Scientist: The target is an AlpA family phage regulatory protein from Xanthomonadaceae, and the binder is a nanobody, numbered sequentially along its chain.

Target: MASEKIDLILKMPAVVTITSLSESSIRRGMRNGIFPACKKLGPRAIGWPESAIRAWVAGTAALSAPQGGPPSGSSS

Starting design: QVQLQESGGGLVQAGGSLRLSCAASGRTFSIHGMGWFRQAPGKEREFVAAIIRKSGFTYDADSVKGRFAISRDNAKNTVYLQMNSLKPEDTAVYYCAAQALYDSPDSLTEEYYWGQGTQVTVSS

How does it sit?

Colleague: Every structure and binding effect here comes from computation, not measurement. The binder's CDR1 and CDR2 meet target I18 to L21, and CDR2 also covers target V57. CDR3 lies across target W56, I34 and R28, the last forming a salt bridge with binder D103. The framework cradles target L63.

Scientist: The first round is L101->I/E110->I/Y112->D in CDR3. These residues touch target L21 and W56, I34, and A62, respectively. What happens?

Colleague: The predicted effect is strongly negative, and no reliable pose emerges. Reshaping the leucine or putting charge beside a nonpolar patch could be responsible.

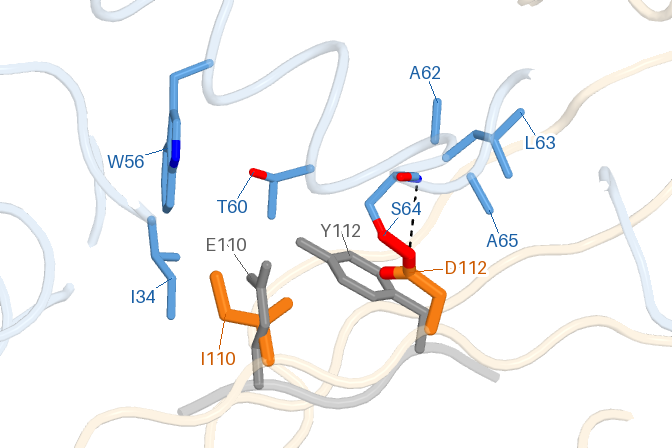
Y112->D/E110->I near target I34, W56 and A62, with old side chains gray, new ones orange and target residues blue. In every panel, a dashed line is a polar contact in that particular model; the text follows the consensus of the predictions, so the two can differ.

Scientist: What about S107->E/E110->S/Y112->R? The serine only grazes target R28 and N32.

Colleague: Predicted binding is essentially unchanged, so the template stays. E107 hydrogen-bonds to target N32 and R112 reaches target T60 and L63, while contacts with target I34 and W56 thin out. These shifts may cancel.

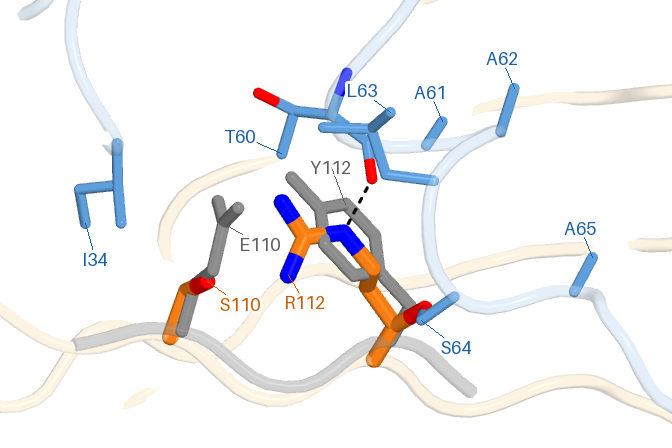
Y112->R/E110->S near target I34, T60 and L63.

Scientist: And S55->G? This CDR2 serine hydrogen-bonds to the backbone of target I18 and, through its own backbone, to target S20.

Colleague: That is predicted to impair binding. Glycine keeps the backbone bond but loses the one to I18, suggesting that the hydroxyl matters.

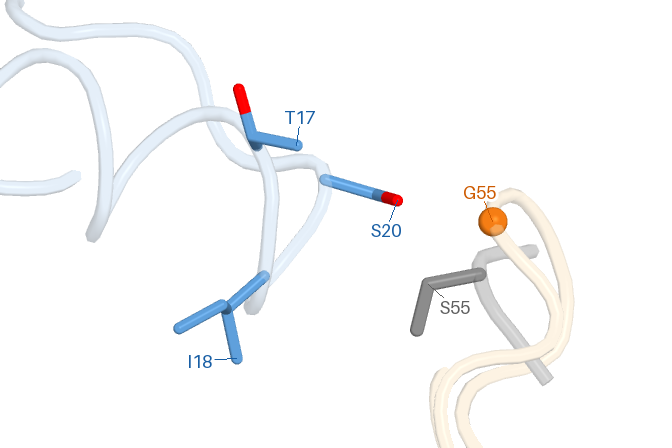
S55->G beside target T17, I18 and S20.

Scientist: Next is Q99->R, where the CDR3 glutamine rests against target W56.

Colleague: This is a better predicted binder and becomes the template. Arginine keeps that contact and adds a hydrogen bond to the backbone of W56. Its long reach and hydrogen-bonding tip probably explain the gain.

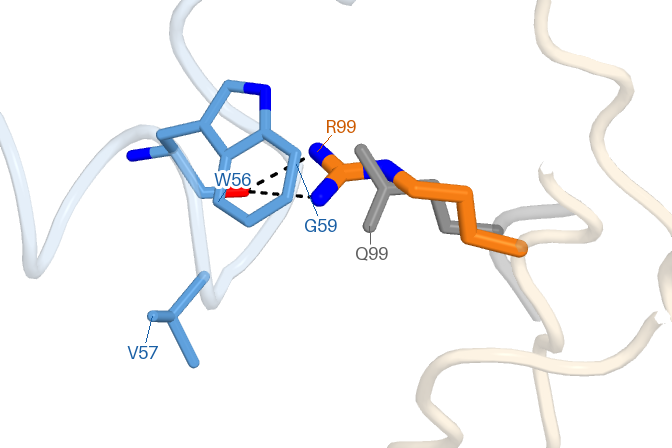
Q99->R beside target W56, V57 and G59.

Scientist: How does S107->R/E110->K/Y112->F fare? Those positions lie by target R28 and N32, I34, and A62.

Colleague: It gives a predicted loss. K110 still meets I34, but F112 hardly reaches A62, and binder A50 and F57 leave target V57. Extra positive charge near target R28 may be unwelcome.

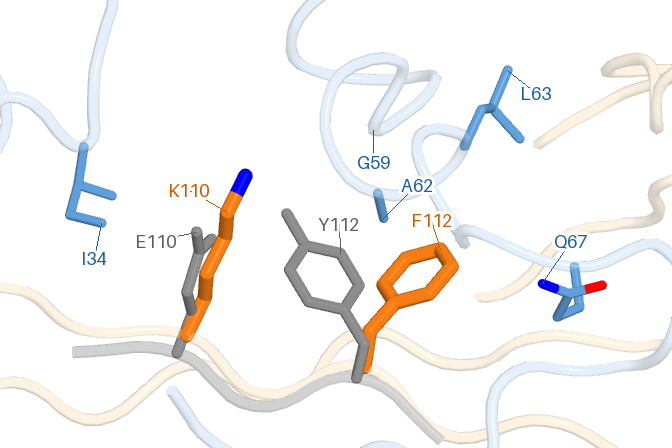
Y112->F/E110->K near target I34, A62 and L63.

Scientist: Consider R99->H/S104->G/Y112->R. R99 bonds to target W56, the backbone of S104 bonds to target R28, and Y112 touches target A62.

Colleague: Predicted binding is reduced. G104 and R112 preserve those contacts, while H99 touches target W56 and T60 without the hydrogen bond. That missing bond is a plausible cause, though it isn't isolated.

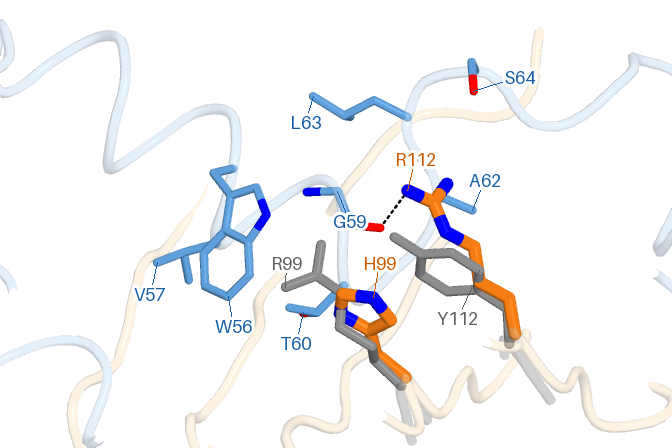
Y112->R/R99->H near target W56, T60 and A62.

Scientist: And I52->F/R99->L? I52, in CDR2, sits against target T19 and V57, and R99 holds target W56.

Colleague: This is a far poorer predicted binder, with no trustworthy pose. Phenylalanine may crowd the site, and leucine cannot supply arginine's hydrogen bond.

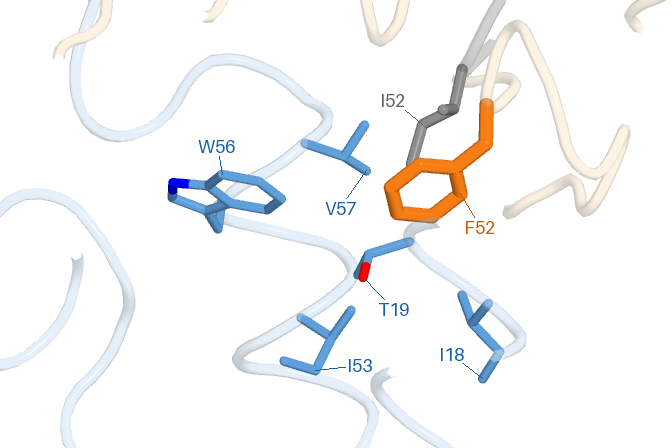
I52->F among target I18, T19, W56 and V57.

Scientist: What does H32->N do? The CDR1 histidine bonds to the backbone of target T19 and touches target W56.

Colleague: Predicted binding stays about level, and the template is kept. Asparagine retains the bond but gives up W56, so the ring seems dispensable.

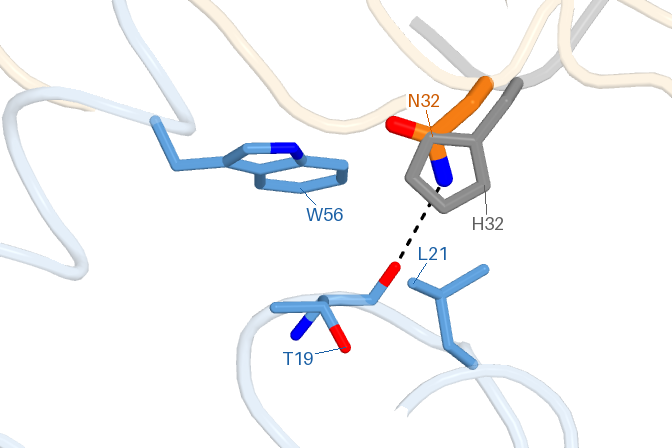
H32->N beside target T19, L21 and W56.

Scientist: Now F57->Y/L108->I. Binder F57 covers target I18 and V57, while L108 touches target R28, G29 and I34 and makes a backbone bond to target N32.

Colleague: The pair is predicted to improve binding, and both changes enter the template. Y57 covers the same residues, and I108 keeps the bond while trading contact with G29 for N32. A snugger fit is possible, but neither change can take sole credit.

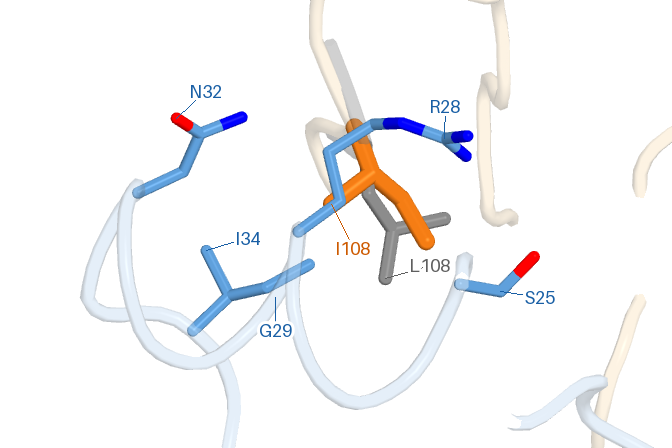
L108->I among target R28, G29, N32 and I34.

Scientist: What of S55->R/D106->V? The serine bonds to target I18 and S20, and the CDR3 aspartate just brushes target R28.

Colleague: The predicted effect is negative. R55 loses both bonds and only skims target T17 and S20, while V106 stays peripheral. Arginine is probably too long to replace serine, and removing an acid near R28 may also cost something.

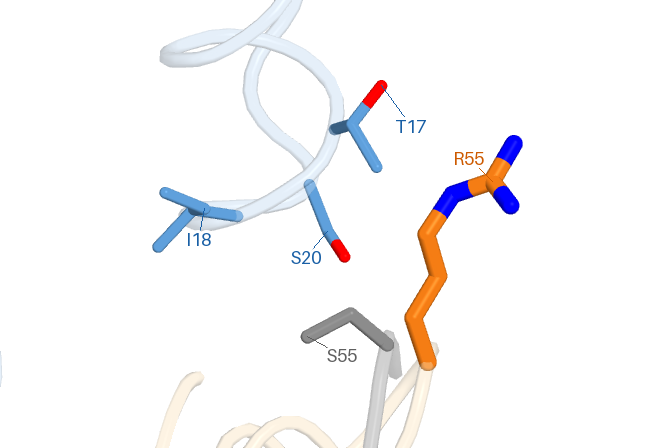
S55->R beside target T17, I18 and S20.

Scientist: Then I52->S/Y57->L/L101->F. The first two positions share target V57, Y57 also meets target I18, and L101 lies against target W56.

Colleague: Predicted binding is sharply reduced, and the pose is too uncertain to read. Shrinking the cover over V57 while adding bulk beside W56 could spoil both patches.

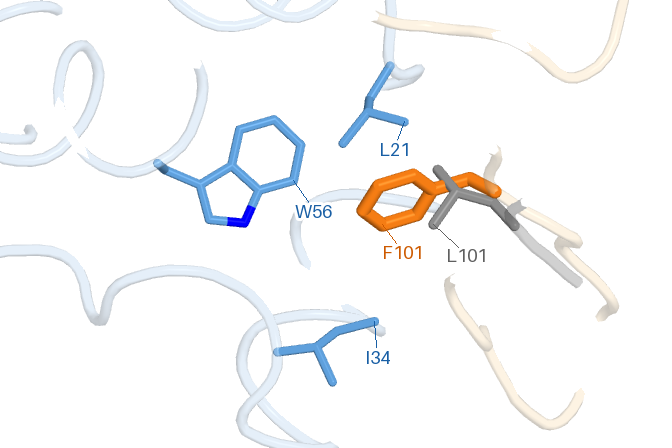
L101->F near target L21, I34 and W56.

Scientist: And Y57->L alone, at that patch of target I18 and V57?

Colleague: It is a poorer predicted binder. Leucine only grazes target T17 and I18. Binder Y59 picks up V57, but binder A50 loses it and S55 loses its hydrogen bonds. The aromatic ring seems to steady the surrounding CDR2 contacts.

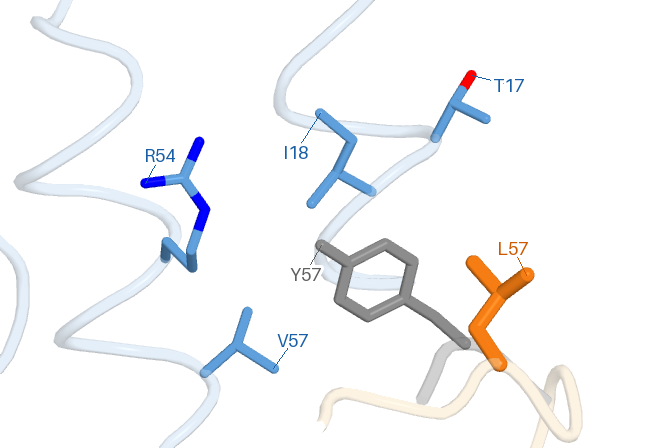
Y57->L near target T17, I18 and V57.

Scientist: How about P105->Q? This CDR3 proline has only a glancing contact with target R28.

Colleague: Predicted binding is much the same, so the change isn't kept. Glutamine is equally marginal there, suggesting a tolerant position.

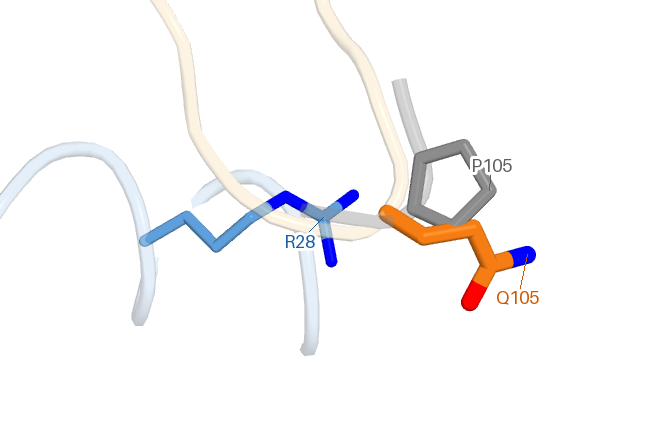
P105->Q near target R28, with the old binder laid onto the new pose.

Scientist: Take Y59->S/R99->M/E110->V. Y59, in CDR2, leans on target R54 and A58, R99 bonds to target W56, and E110 touches target I34.

Colleague: That brings a large predicted loss. S59 and V110 scarcely reach their partners, and M99 touches W56 without bonding. Weakening these separate parts of the interface together probably adds up.

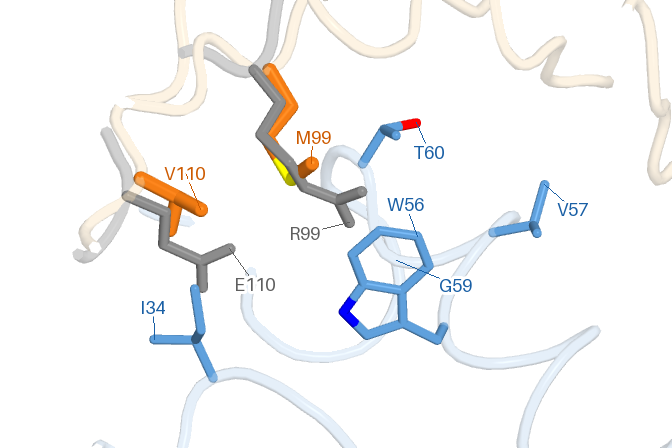
R99->M/E110->V near target I34, W56 and V57.

Scientist: What about H32->N/S107->E/Y112->F? H32 meets target T19 and W56, S107 skims target R28 and N32, and Y112 rests on target A62 and L63.

Colleague: Predicted binding is improved, making this the template. Binder N32 keeps the T19 bond, E107 stays peripheral, F112 holds the same partners, and framework Y95 gains target P70. The contacts don't clearly explain the gain, though an acid near R28 might help. Each change appeared earlier in a neutral or losing round, so context may matter.

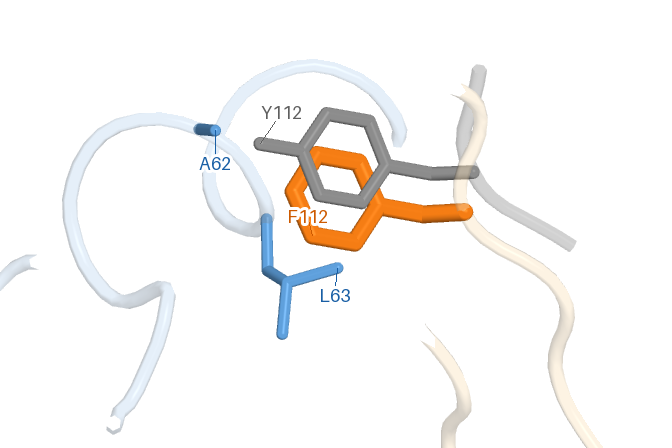
Y112->F beside target A62 and L63.

Scientist: Next, L101->R, where the leucine nestles against target L21 and W56.

Colleague: This is predicted to impair binding severely. Arginine retains L21 but loses W56, and binder I108 loses its backbone bond to target N32. A long, charged side chain probably suits this hydrophobic spot poorly.

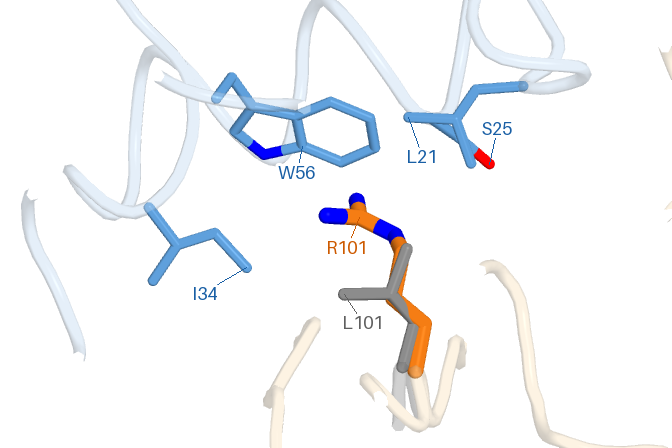
L101->R among target L21, I34 and W56.

Scientist: And S55->R/P105->L/E110->L? S55 bonds to target I18 and S20, P105 brushes target R28, and E110 meets target I34.

Colleague: The predicted loss is large, with no dependable pose. Losing the serine fits the earlier rounds at that position, but the other changes may contribute.

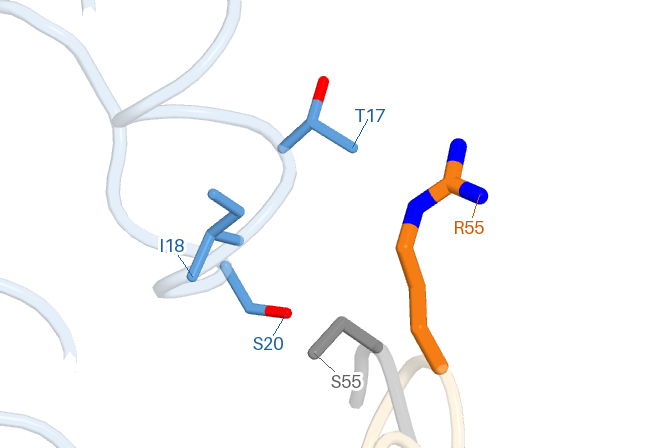
S55->R beside target T17, I18 and S20.

Scientist: How does Y57->K/I108->L do? Y57 spans target I18 and V57, and I108 contacts target R28, N32 and I34.

Colleague: The predicted effect is negative. K57 keeps only I18, while L108 resumes the contacts it had originally. Losing the ring is a likely factor, as with Y57->L, though reverting position 108 may matter too.

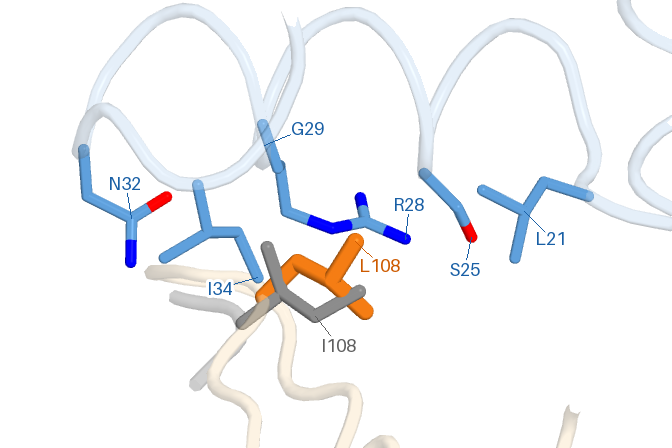
I108->L among target R28, G29, N32 and I34.

Scientist: And S104->V/E110->L, at the backbone bond to target R28 and the contact with target I34?

Colleague: Predicted binding is greatly reduced. L110 still touches I34, but V104 has no stable contact and binder L101 leaves target W56. Branched valine may distort the loop where serine and glycine both allow the bond, although L110 could share the blame.

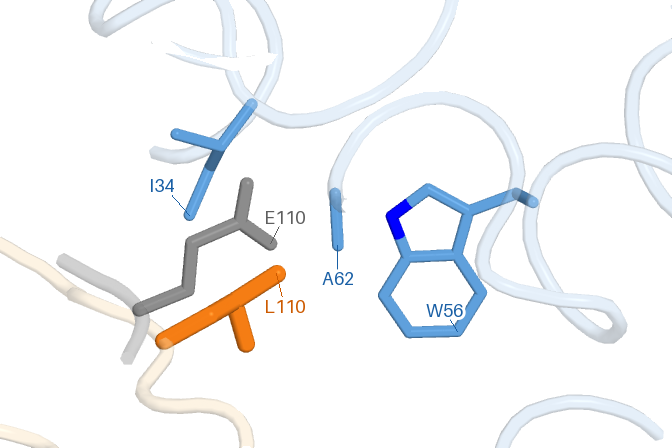
E110->L near target I34, W56 and A62.

Scientist: Which design comes out best overall?

Colleague: The template carrying H32->N/F57->Y/Q99->R/S107->E/L108->I/Y112->F. It is a far better predicted binder than the start, and its interface is modelled with confidence.

Final design: QVQLQESGGGLVQAGGSLRLSCAASGRTFSINGMGWFRQAPGKEREFVAAIIRKSGYTYDADSVKGRFAISRDNAKNTVYLQMNSLKPEDTAVYYCAARALYDSPDEITEEFYWGQGTQVTVSS

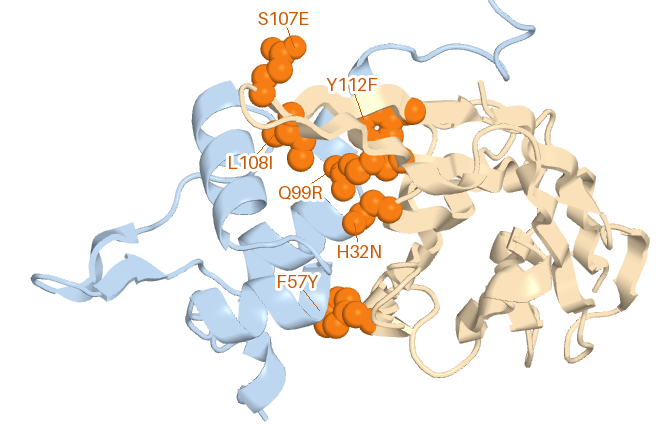
The whole final complex, with the target pale blue, the binder pale orange and side chains that differ from the start as orange spheres.

Scientist: So what does this target want from a binder?

Colleague: The predictions favor hydrophobic cover combined with hydrogen bonds to the target's backbone. Around target W56, that means binder R99 for the bond and L101 for nonpolar contact. Along target I18 to S20, it means serine at binder 55 and a hydrogen-bonding side chain, asparagine or histidine, at 32. An aromatic at binder 57 covers target I18 and V57, alongside I52 and Y59.

The best design also sets binder D103 against target R28, keeps a small residue at 104, and meets target I34 with I108 and E110. Binder F112 and the framework aromatics enclose target L63. Binder 105 appears more forgiving.

The clearest things to avoid are arginine at binder 101, losing the hydroxyl at 55 and losing the ring at 57. The predictions also disfavor replacing R99, adding bulk at 104 or putting aliphatic residues at 110, though those changes appear only alongside others.